The target is a bacterial ribonuclease P protein component: MVISSTTGFTLKENIKLKDKKRINYIFNNGSKKIQKVSIVFYVSSQRFRFLISFKRKLFNAVKRNSLKRRIKEFIRLNQYCLKKIDCSILIIRSPSSNGQLLKELGFLLDR

The starting binder is a nanobody: EVQLVESGGGVVQPGGSLRLSCVASRITVSKSVMAWYRQTPGNQRDWLATINSRGNTYYADSVKGRFTVSRDNAKNTVYLQMNSLRPEDTALYYCRDGYLGYWGQGTLVTVSS

Backbone model:
């Protein structure tokens, strides 16, 4: 018998967007939410899926990993109230504060 | 800074009811996504319920039908009504805002006979 999971607040594995054809579709045909430190490219979907990307040559690996952790934590803690979209979250500037990044990620919430 | 203060925890018998309150300052609950979590020792905080700015509510399967999240916009307060309480509901209960990620201090609920 396979035990299905630990107690249920981990980030769902199937929430990550990995299909290259779908990713290209989002960039070519999707809507954009342009904000100060981020751009969200997105299309309507039956559920929330995401990927994180960074403006070329702006961030070293340490900074990219730190930002990824913060974005994934936001998604994990809110995963039951996210918009039904497939999206790419592009970071285009270093956030001046954690609050600035989190406020922009608020776009992802089903409000 | 956003401040969230939970209250209303206590000791109740199985089958009993409690209403938890979360009073918010420096964030408007009616314009935010507010959620309740609980935590037992040695475990991550489990999500229970969410209320969004439009008033739509979402529940974890473990509490659906027993717990109700609501808010009072005039008091800037979010509530968790807990009915048909079971010993496994014993935990420290937290509210959280979905934008800035602040947590309250928690309020303890103990369900024992």
């Amino acid at each position: 018998m396979v035990i299905s999971s630990t107690t249920g607040f981990t980030l769902k594995e199937n929430i990550k967007l990995k299909d290259k054809k779908r990713i290209n579709y989002i960039f070519n045909n999707g809507s954009k939410k342009i904000q100060k430190v981020s751009i969200v490219f997105y299309v309507s979907s039956q559920r929330f899926r995401f990927l994180i990307s960074f403006k070329r040559k702006l961030f070293n690996a340490v900074k990219r990993n730190s930002l990824k952790r913060r974005i994934k934590e936001f998604i994990r803690l809110n995963q039951y109230c996210l918009k039904k979209i497939d999206c790419s979250i592009l970071i285009i500037r270093s956030p001046s504060s954690n609050g600035q990044l989190l406020k922009e990620l608020g776009f992802l919430l089903d409000r | 800074e956003v401040q969230l203060v939970e209250s209303g925890g206590g000791v109740v018998q199985p089958g009993g009811s409690l209403r938890l309150s979360c009073v918010a300052s420096r964030i408007t609950v009616s314009k935010s996504v507010m959620a309740w979590y609980r935590q037992t020792p040695g475990n991550q905080r489990d999500w229970l319920a969410t209320i969004n700015s439009r008033g739509n509510t979402y529940y974890a399967d473990s509490v659906k039908g027993r717990f109700t999240v609501s808010r009072d916009n005039a008091k800037n307060t979010v509530y968790l009504q807990m009915n048909s309480l079971r010993p496994e509901d014993t935990a420290l209960y937290y509210c959280r805002d979905g934008y800035l990620g602040y947590w309250g201090q928690g309020t303890l609920v103990t369900v024992s006979s």

Numbering runs sequentially along each chain, without an antibody scheme. The site has a largely hydrophobic patch, where binder Y37, W47, T50 and R96 cover target F9, L77, Y80 and C81, and a charged C-terminal tail, where CDR2 meets target D110 and R111. All structures and binding effects here are computational estimates that experiments would have to confirm.

R54Y+Y58N+Y99L is predicted to be neutral. The binder gives up a salt bridge and a hydrogen bond to target D110, while L99 settles against target L109 and R111. The pose shifts, and binder R96 gains hydrogen bonds to target L77 and N78, which may offset the losses. The starting sequence remains the working design.

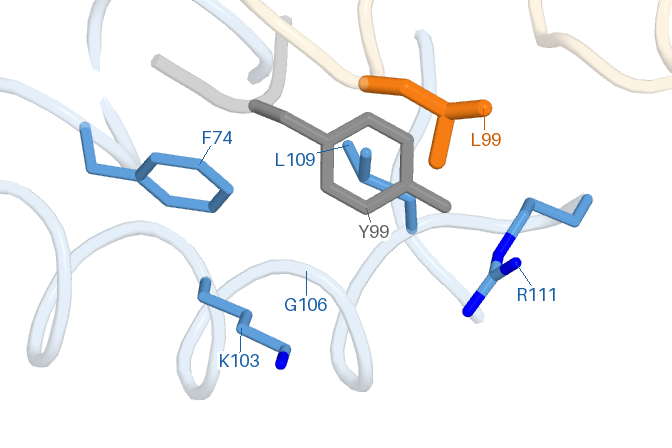
Y99L is shown with the old side chain gray, the new one orange, and target residues including G106, L109 and R111 blue. Each close-up shows one of several predicted models, with close polar atoms joined by dashes; the text follows the consensus of the predictions, so the two can differ.

With N52H+Y58R+Y99W, the modelled interface deteriorates. N52 and Y58 both hydrogen-bond to target D110, so replacing them together may loosen the hold on the tail. The variant cannot be placed reliably, and no single substitution can be blamed.

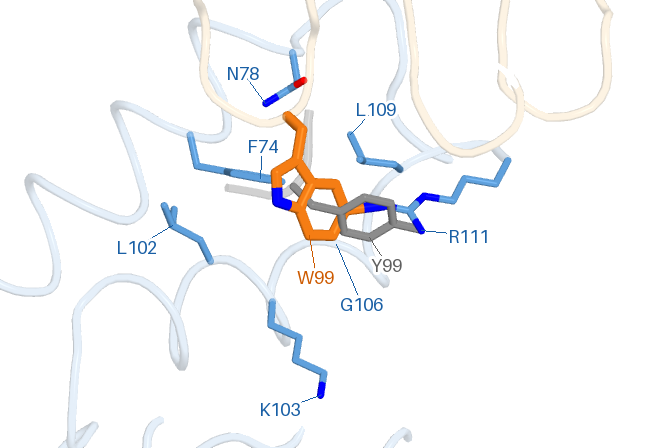
Y99W is drawn with target F74, L102, G106 and R111.

S32H leaves predicted affinity about the same. Neither serine nor the larger histidine makes a lasting target contact from this CDR1 position, and the serine stays.

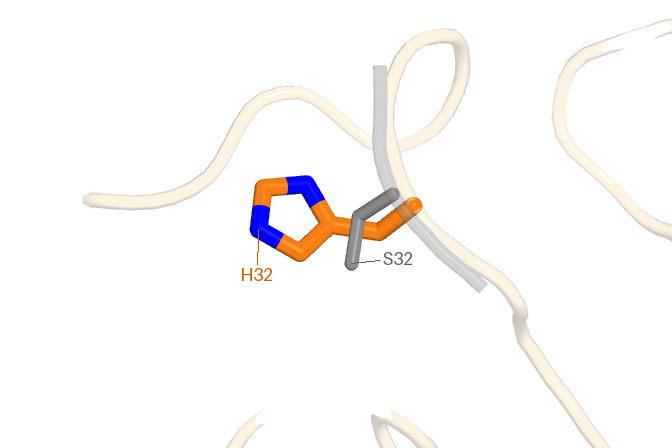
S32H appears with no target residue near enough to draw.

The R54D variant is expected to be a weaker binder. Arginine here forms a salt bridge with target D110 and a hydrogen bond to the R111 backbone. No dependable pose emerges for aspartate, but a negative charge would plausibly be repelled by D110.

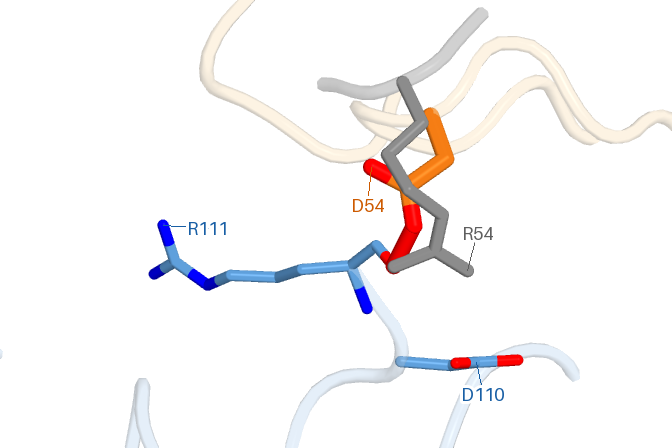
R54D is shown beside target D110 and R111.

Next door in CDR2, S53D increases predicted affinity. Serine only grazes target R111, whereas aspartate lies against it and forms a salt bridge. Binder R54 loses its salt bridge and hydrogen bond to the tail, but the new charge pair apparently outweighs that. S53D enters the working design.

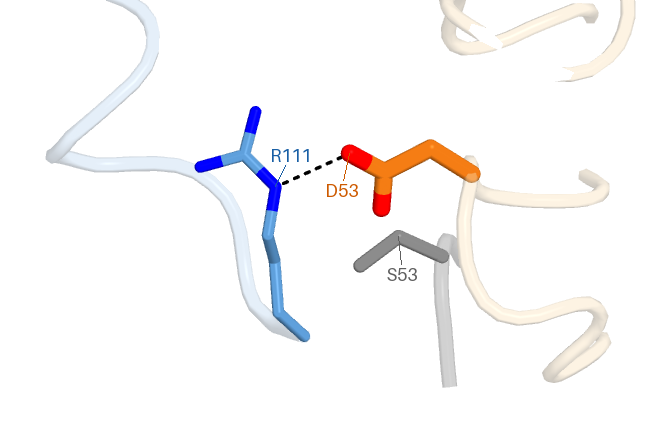
S53D is shown with target R111.

D53N+R96K+L100I is predicted to be strongly deleterious. These conservative-looking substitutions remove the charge facing target R111, shorten the side chain resting on target L77, and reshape one near target L102. Without a trustworthy pose, their shares cannot be separated.

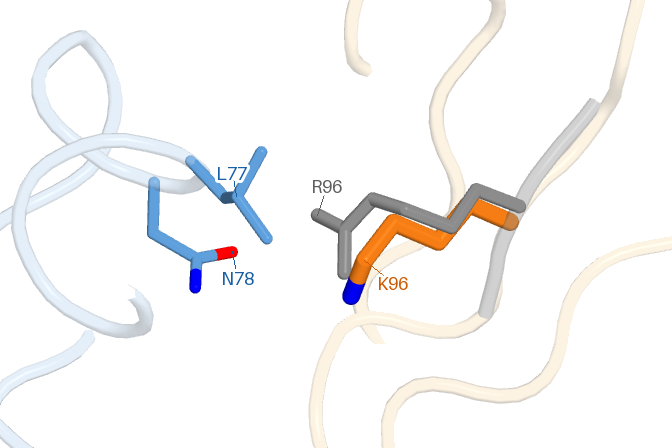
R96K is drawn with target L77 and N78.

D53N alone decreases predicted affinity. Asparagine is about the size of aspartate but uncharged, and it loses the bridge to target R111, merely brushing D110. This points to charge as the useful property at position 53.

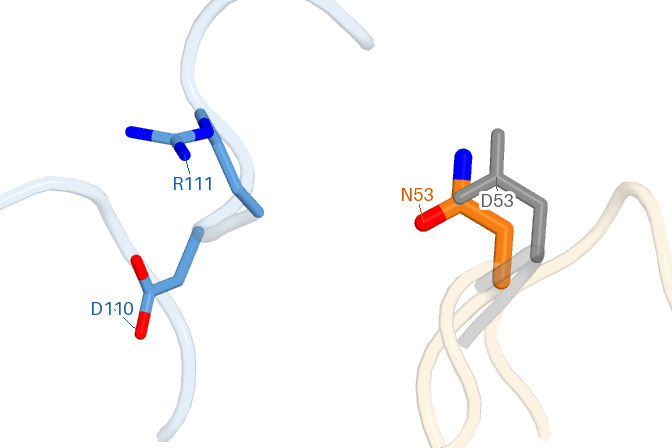
D53N appears alongside target D110 and R111.

T28S+D53S+G101L makes little difference to predicted affinity. S53 trades the salt bridge for a hydrogen bond to the target R111 backbone, binder R54 recovers its polar contacts with the tail, and L101 reaches target L102 in a shifted pose. Position 28 stays out of contact. Gains and losses seem to cancel, and the variant is not kept.

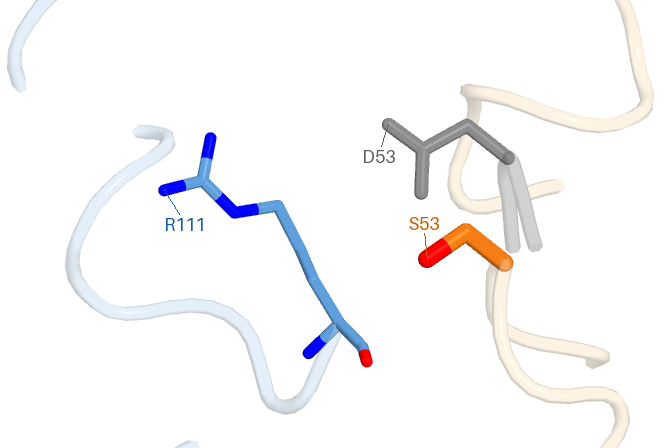
D53S is drawn next to target R111.

N56R is predicted to be neutral. Asparagine skims target R111 and arginine skims D110 without forming a salt bridge, so the added charge appears to find no partner. The working design retains N56.

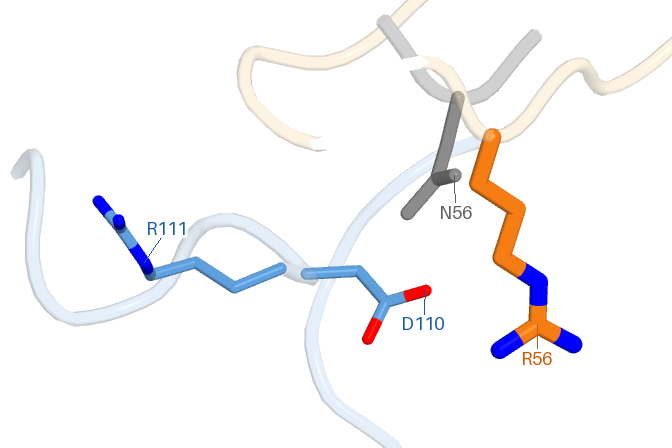
N56R is shown with target D110 and R111.

The modelled interface deteriorates with N52F. The small amide of N52 hydrogen-bonds to the backbone of target D110. A phenyl ring cannot do that and may crowd the tail, though the variant's pose is too uncertain to tell.

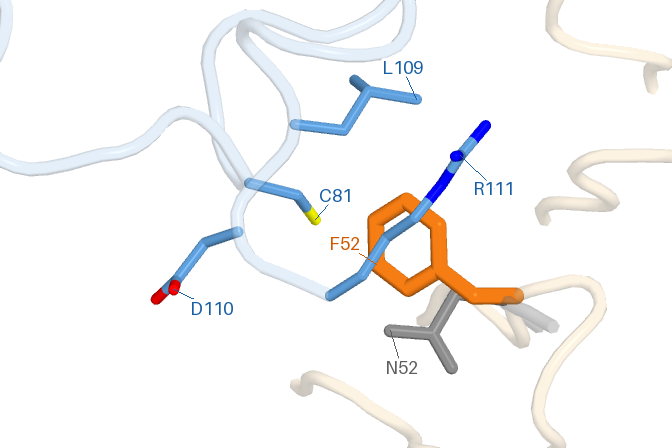
N52F is drawn with target C81, L109, D110 and R111.

D53G is expected to give a weaker binder. Glycine has no side chain to pair with target R111, and binder Y58 no longer packs against target D110. The nanobody shifts, bringing its Q44 onto target T6 and T7, but this apparently cannot replace the salt bridge.

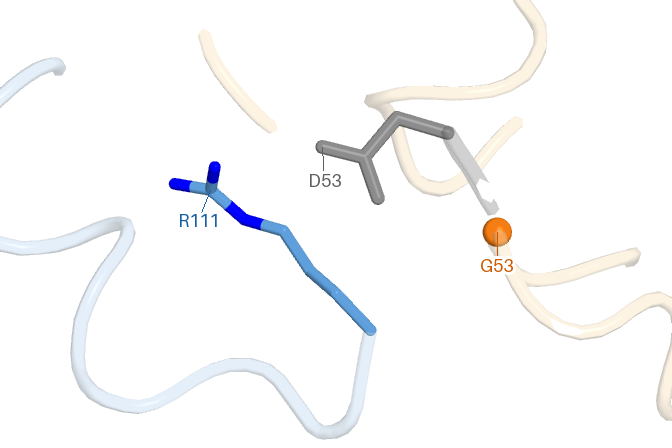
D53G appears with target R111.

Predicted affinity decreases sharply with N52Q+Y58W+G98Q. All three original residues make hydrogen bonds: N52 and Y58 to target D110, and G98, through its backbone, to target N78. Each replacement is larger and might disturb that geometry, but there is no reliable pose to check.

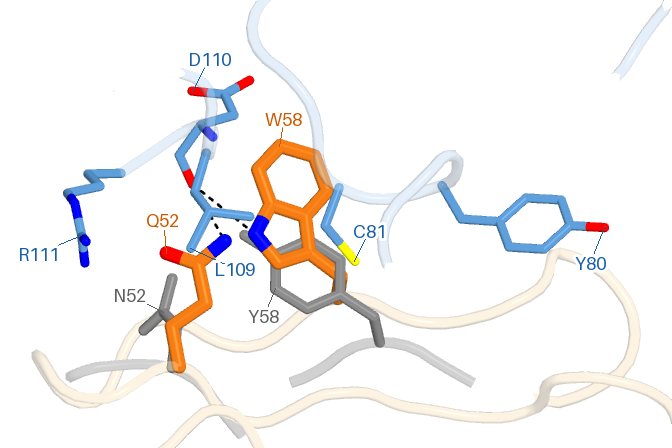
Y58W and N52Q are shown with target Y80, C81, D110 and R111.

G101L on its own is predicted to be beneficial. Glycine at this CDR3 position has no stable contact, while leucine lies against target E73, F74 and L77, plausibly burying more nonpolar surface. The framework also gains contacts, Q44 with target F9 and W47 with T7, the latter including a hydrogen bond between backbones. The working design is now S53D+G101L.

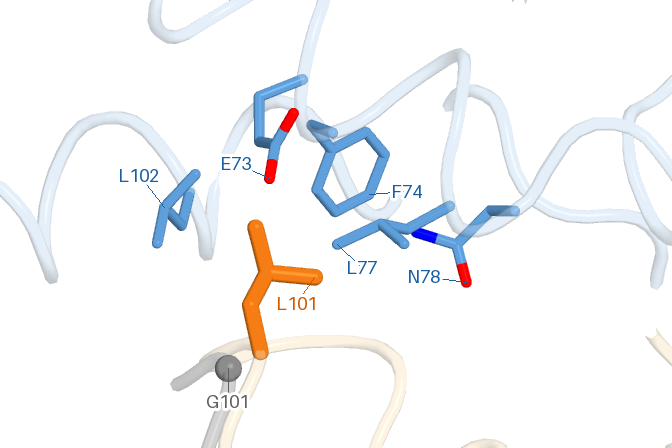
G101L is drawn among target E73, F74, L77 and L102.

The N56W+Y58N+L100W variant is expected to be a much weaker binder. In the working design, N56 hydrogen-bonds to the target R111 backbone, and Y58 engages target C81 and D110. Losing both while adding two bulky indoles may be too much, although the variant has no well-defined pose to show it.

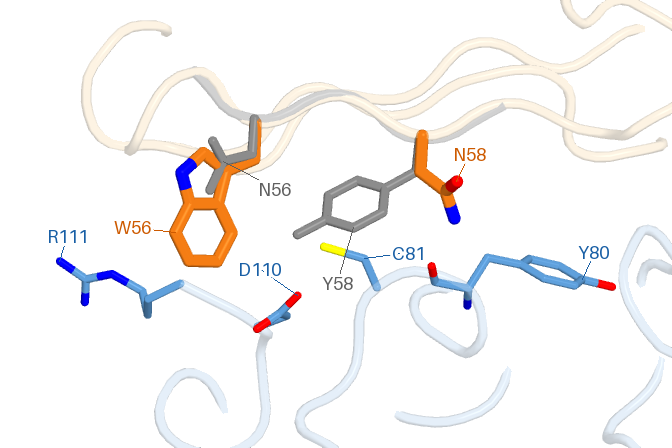
Y58N and N56W are laid onto the earlier design's pose, with target Y80, C81, D110 and R111.

With Y99W+L100V+L101S, the modelled interface deteriorates markedly. Position 99 moves from target G106 and L109 to F74 and L102, and V100 hardly reaches target L77. S101 hydrogen-bonds to target E73 but gives up the leucine's packing, and binder R96 ends up near the like charge of target R76. Lost hydrophobic contact and repulsion could both contribute.

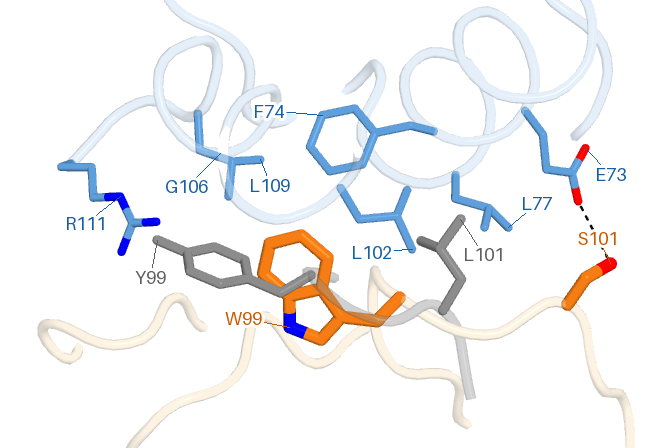
Y99W and L101S are shown with target E73, F74, L77, L102 and L109.

K31S+G98A+Y99T increases predicted affinity substantially. S31 makes a backbone hydrogen bond to target R111, where lysine had no steady contact. A98 rests on target L109 in place of glycine's hydrogen bond to N78, and T99 only skirts the surface that tyrosine occupied. The pose shifts: binder V33 meets target R111, Y37 packs against target L77, and R54 regains its bridge to target D110, while contacts with target T7 and the N56 hydrogen bond go. Smaller side chains at 31 and 99 may let the nanobody seat better, but the credit belongs to the three substitutions together, and all are kept.

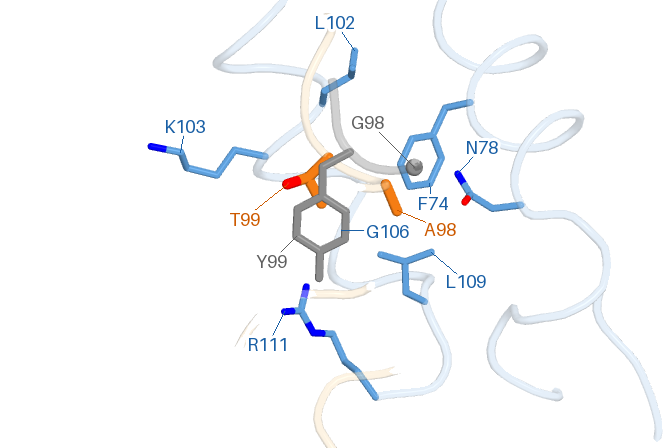
Y99T and G98A are drawn with target N78, L102, G106, L109 and R111.

The best design overall is K31S+S53D+G98A+Y99T+G101L, expected to be a much stronger binder than the start, with moderate confidence in its modelled interface: EVQLVESGGGVVQPGGSLRLSCVASRITVSSSVMAWYRQTPGNQRDWLATINDRGNTYYADSVKGRFTVSRDNAKNTVYLQMNSLRPEDTALYYCRDATLLYWGQGTLVTVSS

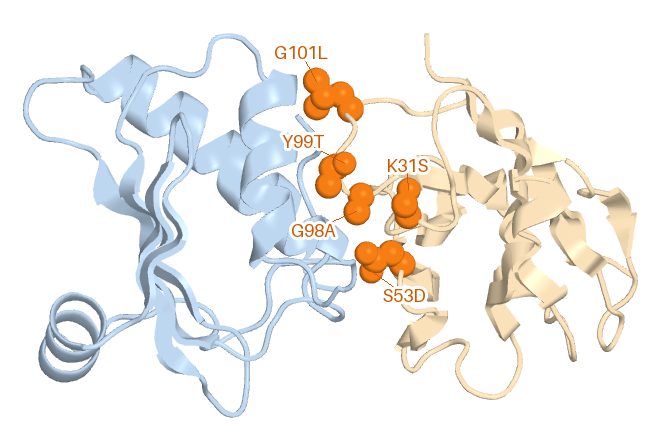
The whole final complex is shown with the target pale blue, the binder pale orange, and side chains that differ from the start as orange spheres.

The predictions favor a binder that matches the charges of the target's tail while covering the hydrophobic patch nearby. The clearest preference is aspartate at binder position 53, paired with target R111. Binder N52, R54 and Y58 hold target D110 with a small amide, a positive charge and a hydrogen-bonding aromatic. On the patch, binder Y37 and W103 cover target L77, W47 covers F9 and Y80, and T50 meets C81. Leucine is favored over glycine at binder 101, though its partners vary with the pose and end up as target N98 and L102. Small residues at binder 31, 98 and 99 are favored as a set.

The predictions argue against removing the charge at 53, putting an acid at 54, or placing a bulky ring at 52. Every variant that adds tryptophan to a CDR also fares worse, but always alongside other substitutions, so that warning is less certain.